# Fitting a nanobody to a Dokdonia four-helix bundle

The target, a four-helix bundle protein from Dokdonia: MAKAYNHISQPEIPVKDTLLYNKALDIYTLSRSITSHLTENKTVSTLYASDNESENTLEEIVISAVTLPSKIAIAQTTKNIGLRLDSTNSIIHHIDRIRANCKKLRKISKRNREHMRVLSSEILKFKKMYRQWNIAITQQN

The starting binder, a 115-residue nanobody: QLQLVESGGGLVQAGGSMRLSCAASRNVQFFDMGWHRQAPGKQRELVAKILGHIIKYADSVKGRFTISRDNTKNTVYLQMNSLKVEDTAVYYCAAEDHARDVTYWGQGTQVTVSS

Here is the predicted structure of the unmutated complex.
Amino acid sequence: MAKAYNHISQPEIPVKDTLLYNKALDIYTLSRSITSHLTENKTVSTLYASDNESENTLEEIVISAVTLPSKIAIAQTTKNIGLRLDSTNSIIHHIDRIRANCKKLRKISKRNREHMRVLSSEILKFKKMYRQWNIAITQQN
Amino acid sequence: QLQLVESGGGLVQAGGSMRLSCAASRNVQFFDMGWHRQAPGKQRELVAKILGHIIKYADSVKGRFTISRDNTKNTVYLQMNSLKVEDTAVYYCAAEDHARDVTYWGQGTQVTVSS
């Protein structure tokens, strides 16, 4: 019994059940909800093509947020150390871009500022979770 | 899947008040939550939306209706004051999951305002 336990791999938690992955889904959901509230339900493609700086910046936030779940999934499942590092670096890069774009939007209007405070609060919680998660996945491999 | 159940509808006299509730079967904290209504012979229209503390109302209900939420109970409320006959409609709770491009609807609750 003791010898068999030395060779048993620990069970992997499905990506869909990890705290960070679900928080990334929450961030994406929130970014889309904020965009819909601020722009009267304009589509992402409409925001991209807009002449309005606020709408272009909202599009950038949405695009950054949509990448987070997939990068988390890649980092958790890959055996390639280089791909894992690229994926974890991409996560923090996109989070930092979201924070910068939130700051930009807050300067434009009071209504943007109210919405960006909601998003920024959740982004800070995500970064705290990311740091613990990153330590854990790096030590396990 | 998300289930939404409205309650609190019924018959009320013009000038009266009524409170609608919408209970969600799971966490909807980050969904854009709202109330819509459909009067006989008319299209469904937005009444109010809430995201966190950020609220939007239709012009026809501003100052009379108040939307609120209790995330600990996964419940959204619509307090309707100074009701008018033209507020008569079926009221629907909606939860917009923009991450999946899905809107969840409740079954609706009838509100009838008599003069």

The site spans two helical stretches of the target, Asn22 to Leu38 and Arg111 to Glu122, plus loop residues Glu40 and Asn41. It mixes hydrophobic side chains with polar and charged ones, and the nanobody meets it with three binding loops, CDR1, CDR2 and CDR3. Numbering is sequential along each chain and follows no antibody scheme.

All structures and binding effects here are computed, so experiments might show something different. Each design is made from, and compared with, the best one so far, called the reference.

## CDR2 and neighbouring loop positions

Q: True or false: His53→Thr in CDR2 would cost the binder some of its binding.

A: False; predicted binding is about the same. His53 only grazes target Glu114 and Val118, while threonine hydrogen-bonds to that glutamate, and binder Asp32 settles against target His37. These contacts bring no clear advantage, so the starting design remains the reference.

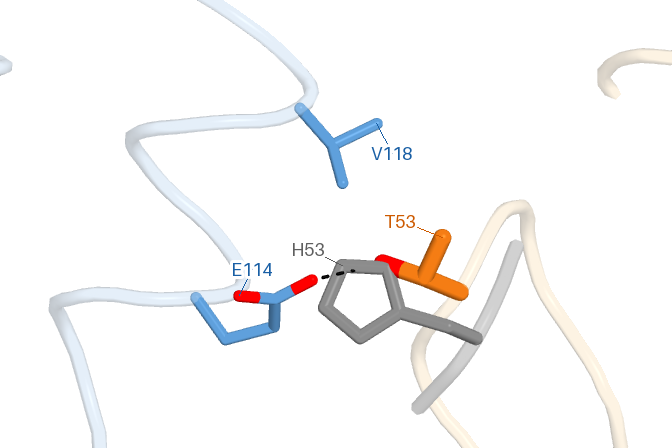
His53→Thr beside target Glu114 and Val118, with the old side chain gray, the new one orange and target residues blue. These views use one predicted model apiece and draw its polar contacts as dashes; the discussion ignores those that don't recur across predictions.

Q: Does the Ile54→Gly variant bind less well than the reference?

A: Yes, far less well in the prediction. Ile54 rests against target Glu114 and His115, whereas the glycine variant cannot be placed reliably. Glycine probably leaves this surface uncovered and may also loosen CDR2. The change is dropped.

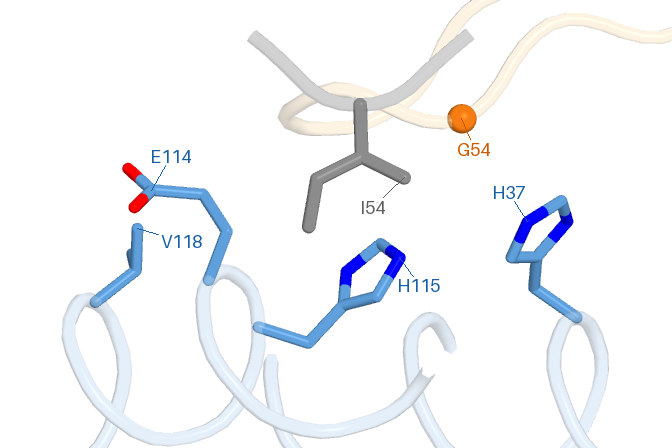
Ile54→Gly near target His37, Glu114, His115 and Val118.

Q: Is a colleague right that Asp32→Thr in CDR1, with Ile50→Leu in CDR2, weakens binding?

A: Yes, predicted binding falls sharply, and neither change is kept. Asp32 brushes target Ser33 and His37, and Ile50 brushes the same histidine. Such light contacts do not explain the loss, and the variant has no dependable pose to inspect.

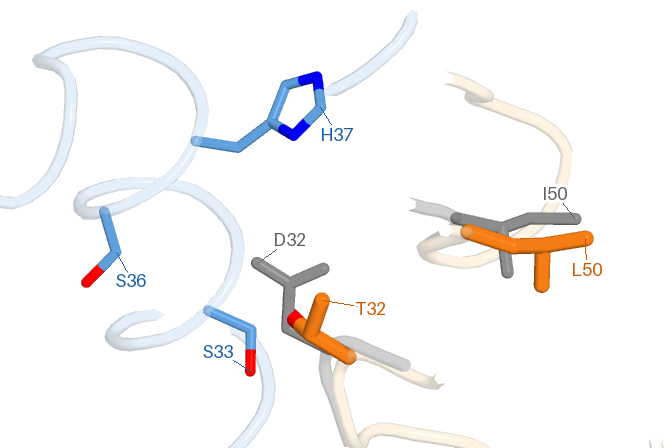
Asp32→Thr and Ile50→Leu near target Ser33, Ser36 and His37.

Q: Where does Asp32→Gly with Ile50→Val land relative to the reference?

A: Far below it in predicted binding, so the reference stands. Both side chains near target His37 shrink, and again no convincing complex emerges. The original residues may support loop shape, but paired changes cannot show which one matters.

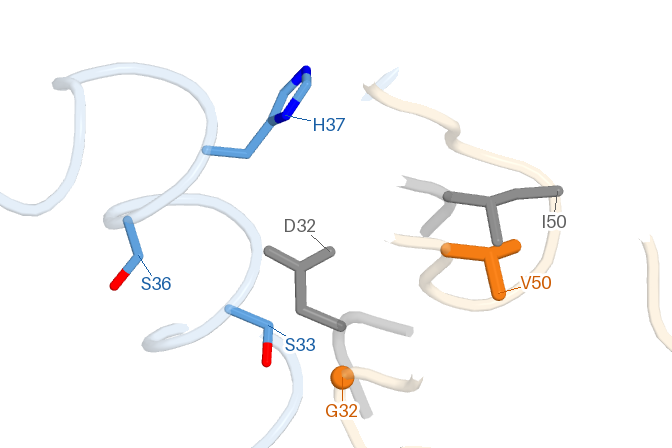
Asp32→Gly and Ile50→Val near target Ser33, Ser36 and His37.

Q: True or false: Leu51→Met with Lys56→Arg would cost binding.

A: True; the predicted loss is large, and both are discarded. In CDR2, Leu51 nestles against target Leu30, Ser33 and Ile34, while Lys56 forms a salt bridge with target Glu40. The replacements preserve hydrophobicity and charge, yet give no reliable pose. Side-chain shape therefore seems to matter at one or both positions.

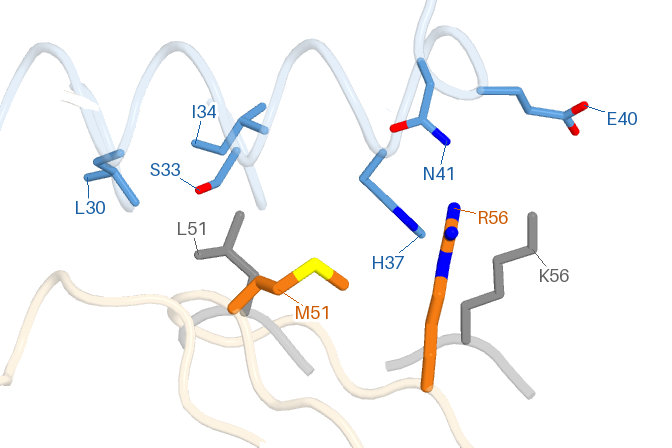
Leu51→Met and Lys56→Arg with target Leu30, Ser33, Ile34, His37 and Glu40.

Q: Does the Ile54→Val variant bind less well than the reference?

A: Yes, it is predicted to bind less well and is set aside, though the loss is smaller than with glycine. Its placement is uncertain, but valine, one carbon smaller, plausibly supplies only part of the cover that isoleucine gives target Glu114 and His115.

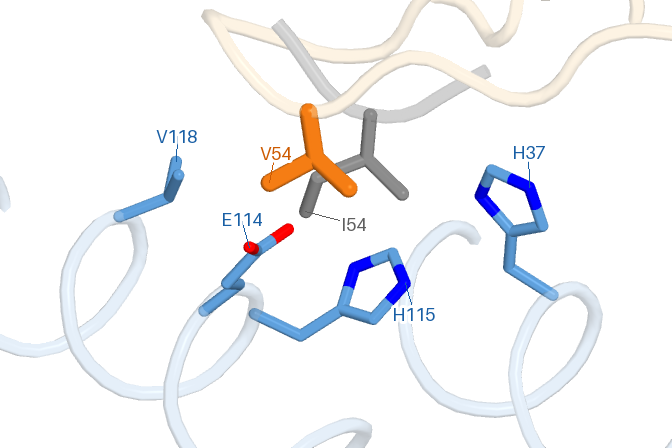
Ile54→Val near target His37, Glu114, His115 and Val118.

## Across the three loops

Q: A colleague expects Ile54→Gly with His98→Asn to bind more poorly. Is that so?

A: Yes, much more poorly by prediction, and the reference is unchanged. In CDR3, His98 lies against target Arg32, Ser33 and Ser36, with a backbone hydrogen bond to that arginine. The variant has no trustworthy pose. Since Ile54→Gly alone causes a large loss, the effect of asparagine cannot be separated out.

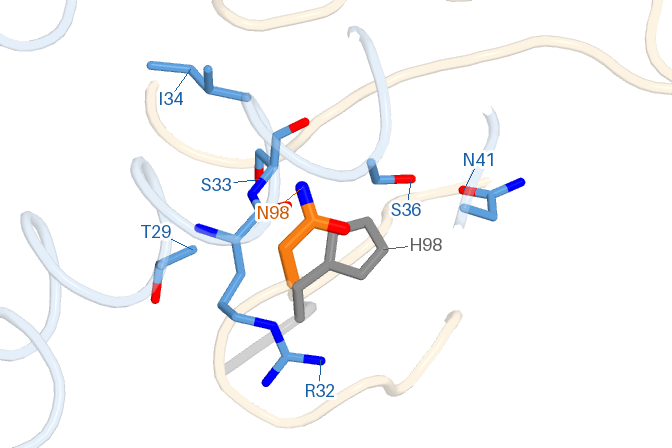
His98→Asn, with the variant laid onto the reference pose, near target Arg32, Ser33 and Ser36.

Q: Where does Phe31→Leu in CDR1, with His53→Thr, land relative to the reference?

A: Above it in predicted binding, and this design becomes the reference. Phe31 presses on target Thr29, which leucine only skims. Thr53 lightly touches target Val118, and binder Asp101 loses its salt bridge to target Arg32, so the contacts do not explain the gain. His53→Thr alone is roughly neutral, which points to Leu31 or to the combination.

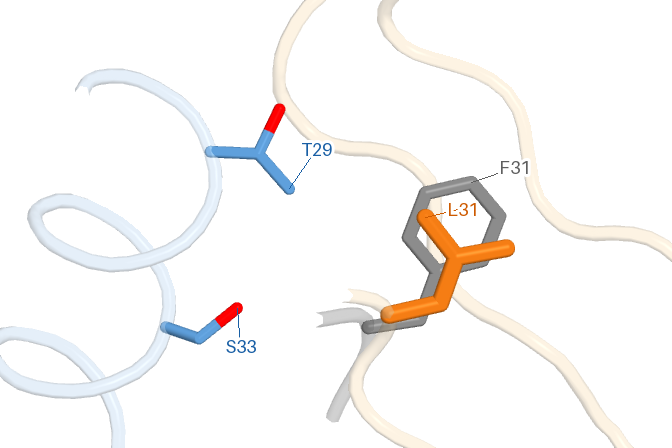
Phe31→Leu beside target Thr29 and Ser33.

Q: True or false: Phe30→Asp in CDR1, with Ala99→Arg in CDR3, would cost binding.

A: True; much of the predicted binding is lost, and the pair is dropped. Phe30 lies against target Asp26 and Glu122, and Ala99 against target Tyr28 and Thr29. The variant cannot be positioned with confidence. Aspartate may be repelled by its acidic neighbours, arginine may be too bulky, or both.

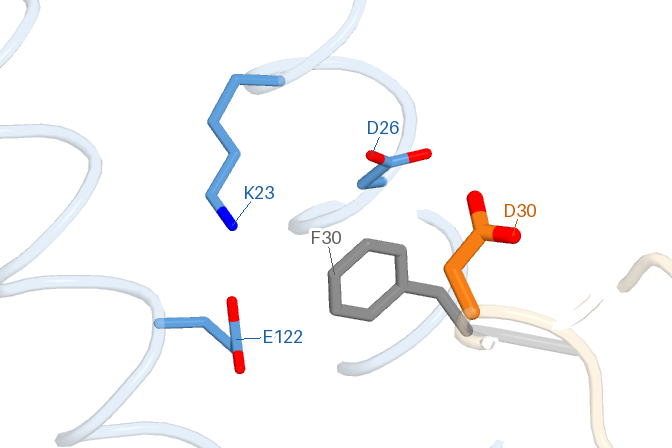
Phe30→Asp, with the variant laid onto the reference pose, near target Lys23, Asp26 and Glu122.

Q: Does the variant with Thr53→Leu and Ala99→Glu bind less well than the reference?

A: Yes, modelled binding is far weaker, and neither is retained. No dependable pose shows what replaces Thr53's light touch on target Val118 or Ala99's fit against target Tyr28 and Thr29. A long, charged side chain at binder position 99 is again a suspect, but Leu53 could also be responsible.

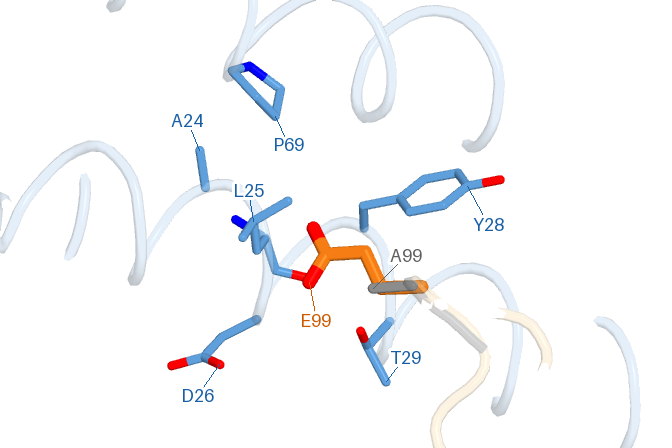
Ala99→Glu, with the variant laid onto the reference pose, near target Leu25, Asp26, Tyr28 and Thr29.

## Around target His37 and His115

Q: Is a colleague right that Gly52→Leu with Ile54→Ser, both in CDR2, weakens binding?

A: No, predicted binding is far stronger, making this the new reference. Gly52 has no lasting target contact, whereas leucine reaches target Leu30, His115 and Val118. Ile54 lies against target His37 and His115; serine keeps the His37 contact and adds a hydrogen bond to it. Binder Asp32 and Lys56 also close in on target His37, the lysine hydrogen-bonding to its backbone.

Leu52 may take over the hydrophobic role near target His115, freeing position 54 to be small and polar. That would fit the losses from shrinking Ile54 while Gly52 is present, though neither new change is tested alone.

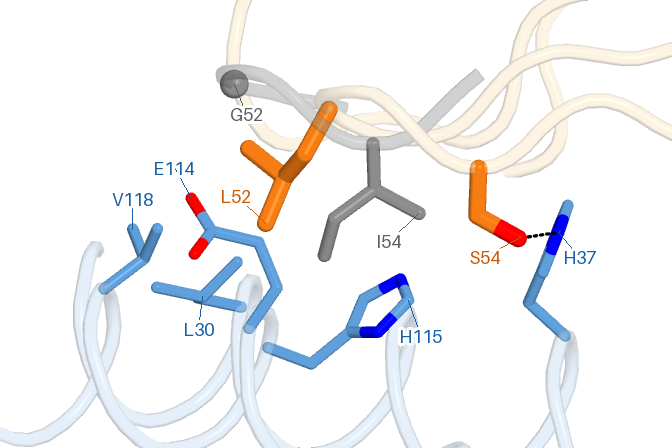
Gly52→Leu and Ile54→Ser among target Leu30, His37, Glu114, His115 and Val118.

Q: Where does Asp32→His with Lys49→Ala land relative to the reference?

A: Far below it in computed binding, so both are rejected. Asp32 hydrogen-bonds to target His37, and Lys49 in CDR2 leans on the same residue. His32 only grazes the target, and Ala49 makes no steady contact. Binder Ser54 switches its hydrogen bond from target His37 to His115, while Lys56 and His98 lose theirs to target His37 and Arg32, respectively. The pair appears to unsettle a polar network.

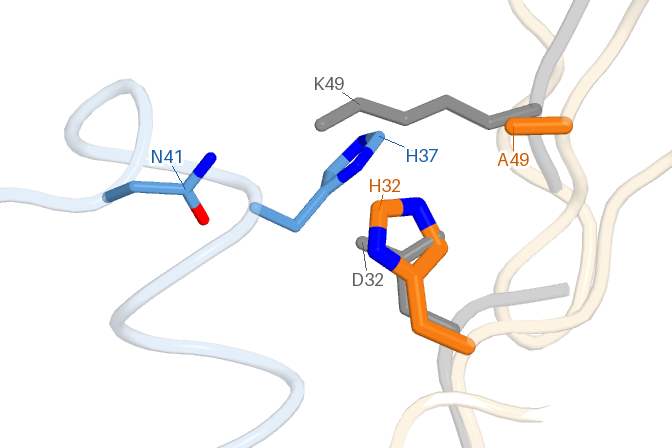
Asp32→His and Lys49→Ala beside target His37 and Asn41.

## Along the helix from target Asn22 to Leu38

Q: True or false: His98→Gln would cost binding.

A: False; predicted binding is comparable, and the reference keeps His98. Glutamine still touches target Arg32 but gives up the backbone hydrogen bond and the contact with target Ser36. Elsewhere, binder Asp97 gains a hydrogen bond to target Thr29 and Ala99 reaches target Leu25, while Phe30 trades target Asp26 and Ser33 for Val118. Gains and losses seem to balance.

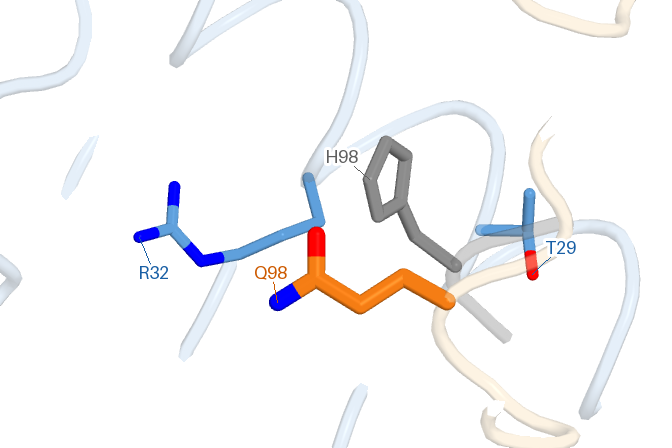
His98→Gln, with the old binder laid onto the new pose, near target Thr29 and Arg32.

Q: Does the Lys49→His variant bind less well than the reference?

A: Yes, it is expected to bind less well, so lysine stays. Histidine scarcely reaches target His37, and binder Asp32 also loses its packing there. Lysine's long, flexible chain probably fits this spot better than a short, rigid ring.

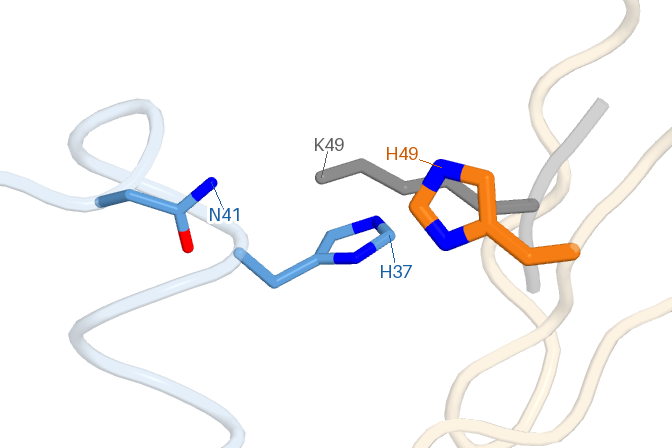
Lys49→His beside target His37 and Asn41.

Q: A colleague thinks the Phe30→Val variant binds more poorly. Do you agree?

A: No, it is predicted to bind more strongly and becomes the reference. Valine sits against target Leu30 and Glu122, giving up phenylalanine's contact with target Asp26 and backbone hydrogen bond to Ser33. Binder Leu51 gains a backbone hydrogen bond to target His115, and Asp97 and His98 bond to target Thr29. His98 loses its bond to target Arg32 and its Ser36 contact, and Leu52 leaves target Leu30. A smaller hydrophobic side chain may let the loops settle more favorably.

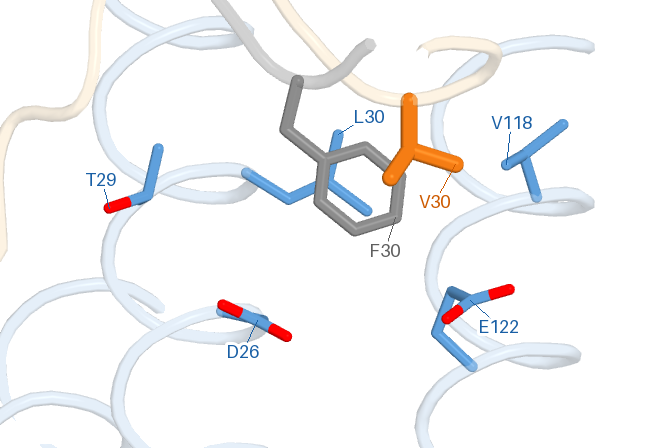
Phe30→Val among target Asp26, Thr29, Leu30, Val118 and Glu122.

## The whole interface

The best design carries Phe30→Val, Phe31→Leu, Gly52→Leu, His53→Thr and Ile54→Ser. It ranks far above the start in predicted binding, and its interface is modelled with confidence.

Its sequence: QLQLVESGGGLVQAGGSMRLSCAASRNVQVLDMGWHRQAPGKQRELVAKILLTSIKYADSVKGRFTISRDNTKNTVYLQMNSLKVEDTAVYYCAAEDHARDVTYWGQGTQVTVSS

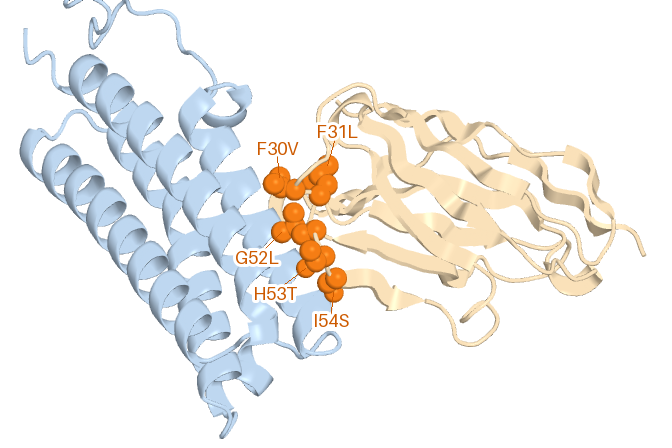
The final complex, with the target pale blue, the binder pale orange and side chains that differ from the start as orange spheres.

The predictions favor aliphatic side chains at binder positions 30, 51 and 52, covering target Leu30, Ile34, His115 and Val118. Around target His37 they favor a polar group of binder Asp32, Lys49, Ser54 and Lys56, with Lys56 also pairing with target Glu40. In CDR3, Asp97, His98 and a small Ala99 hydrogen-bond to target Thr29, while Arg100 pairs with target Asp26. Position 98 also tolerates glutamine.

The predictions argue against shortening binder Lys49, or shrinking Ile54 without hydrophobic cover from position 52. On the less certain evidence of paired changes, they also discourage an acid at position 30, a long charged residue at 99, and replacing Asp32. Even conservative swaps at binder positions 50, 51 and 56 call for caution.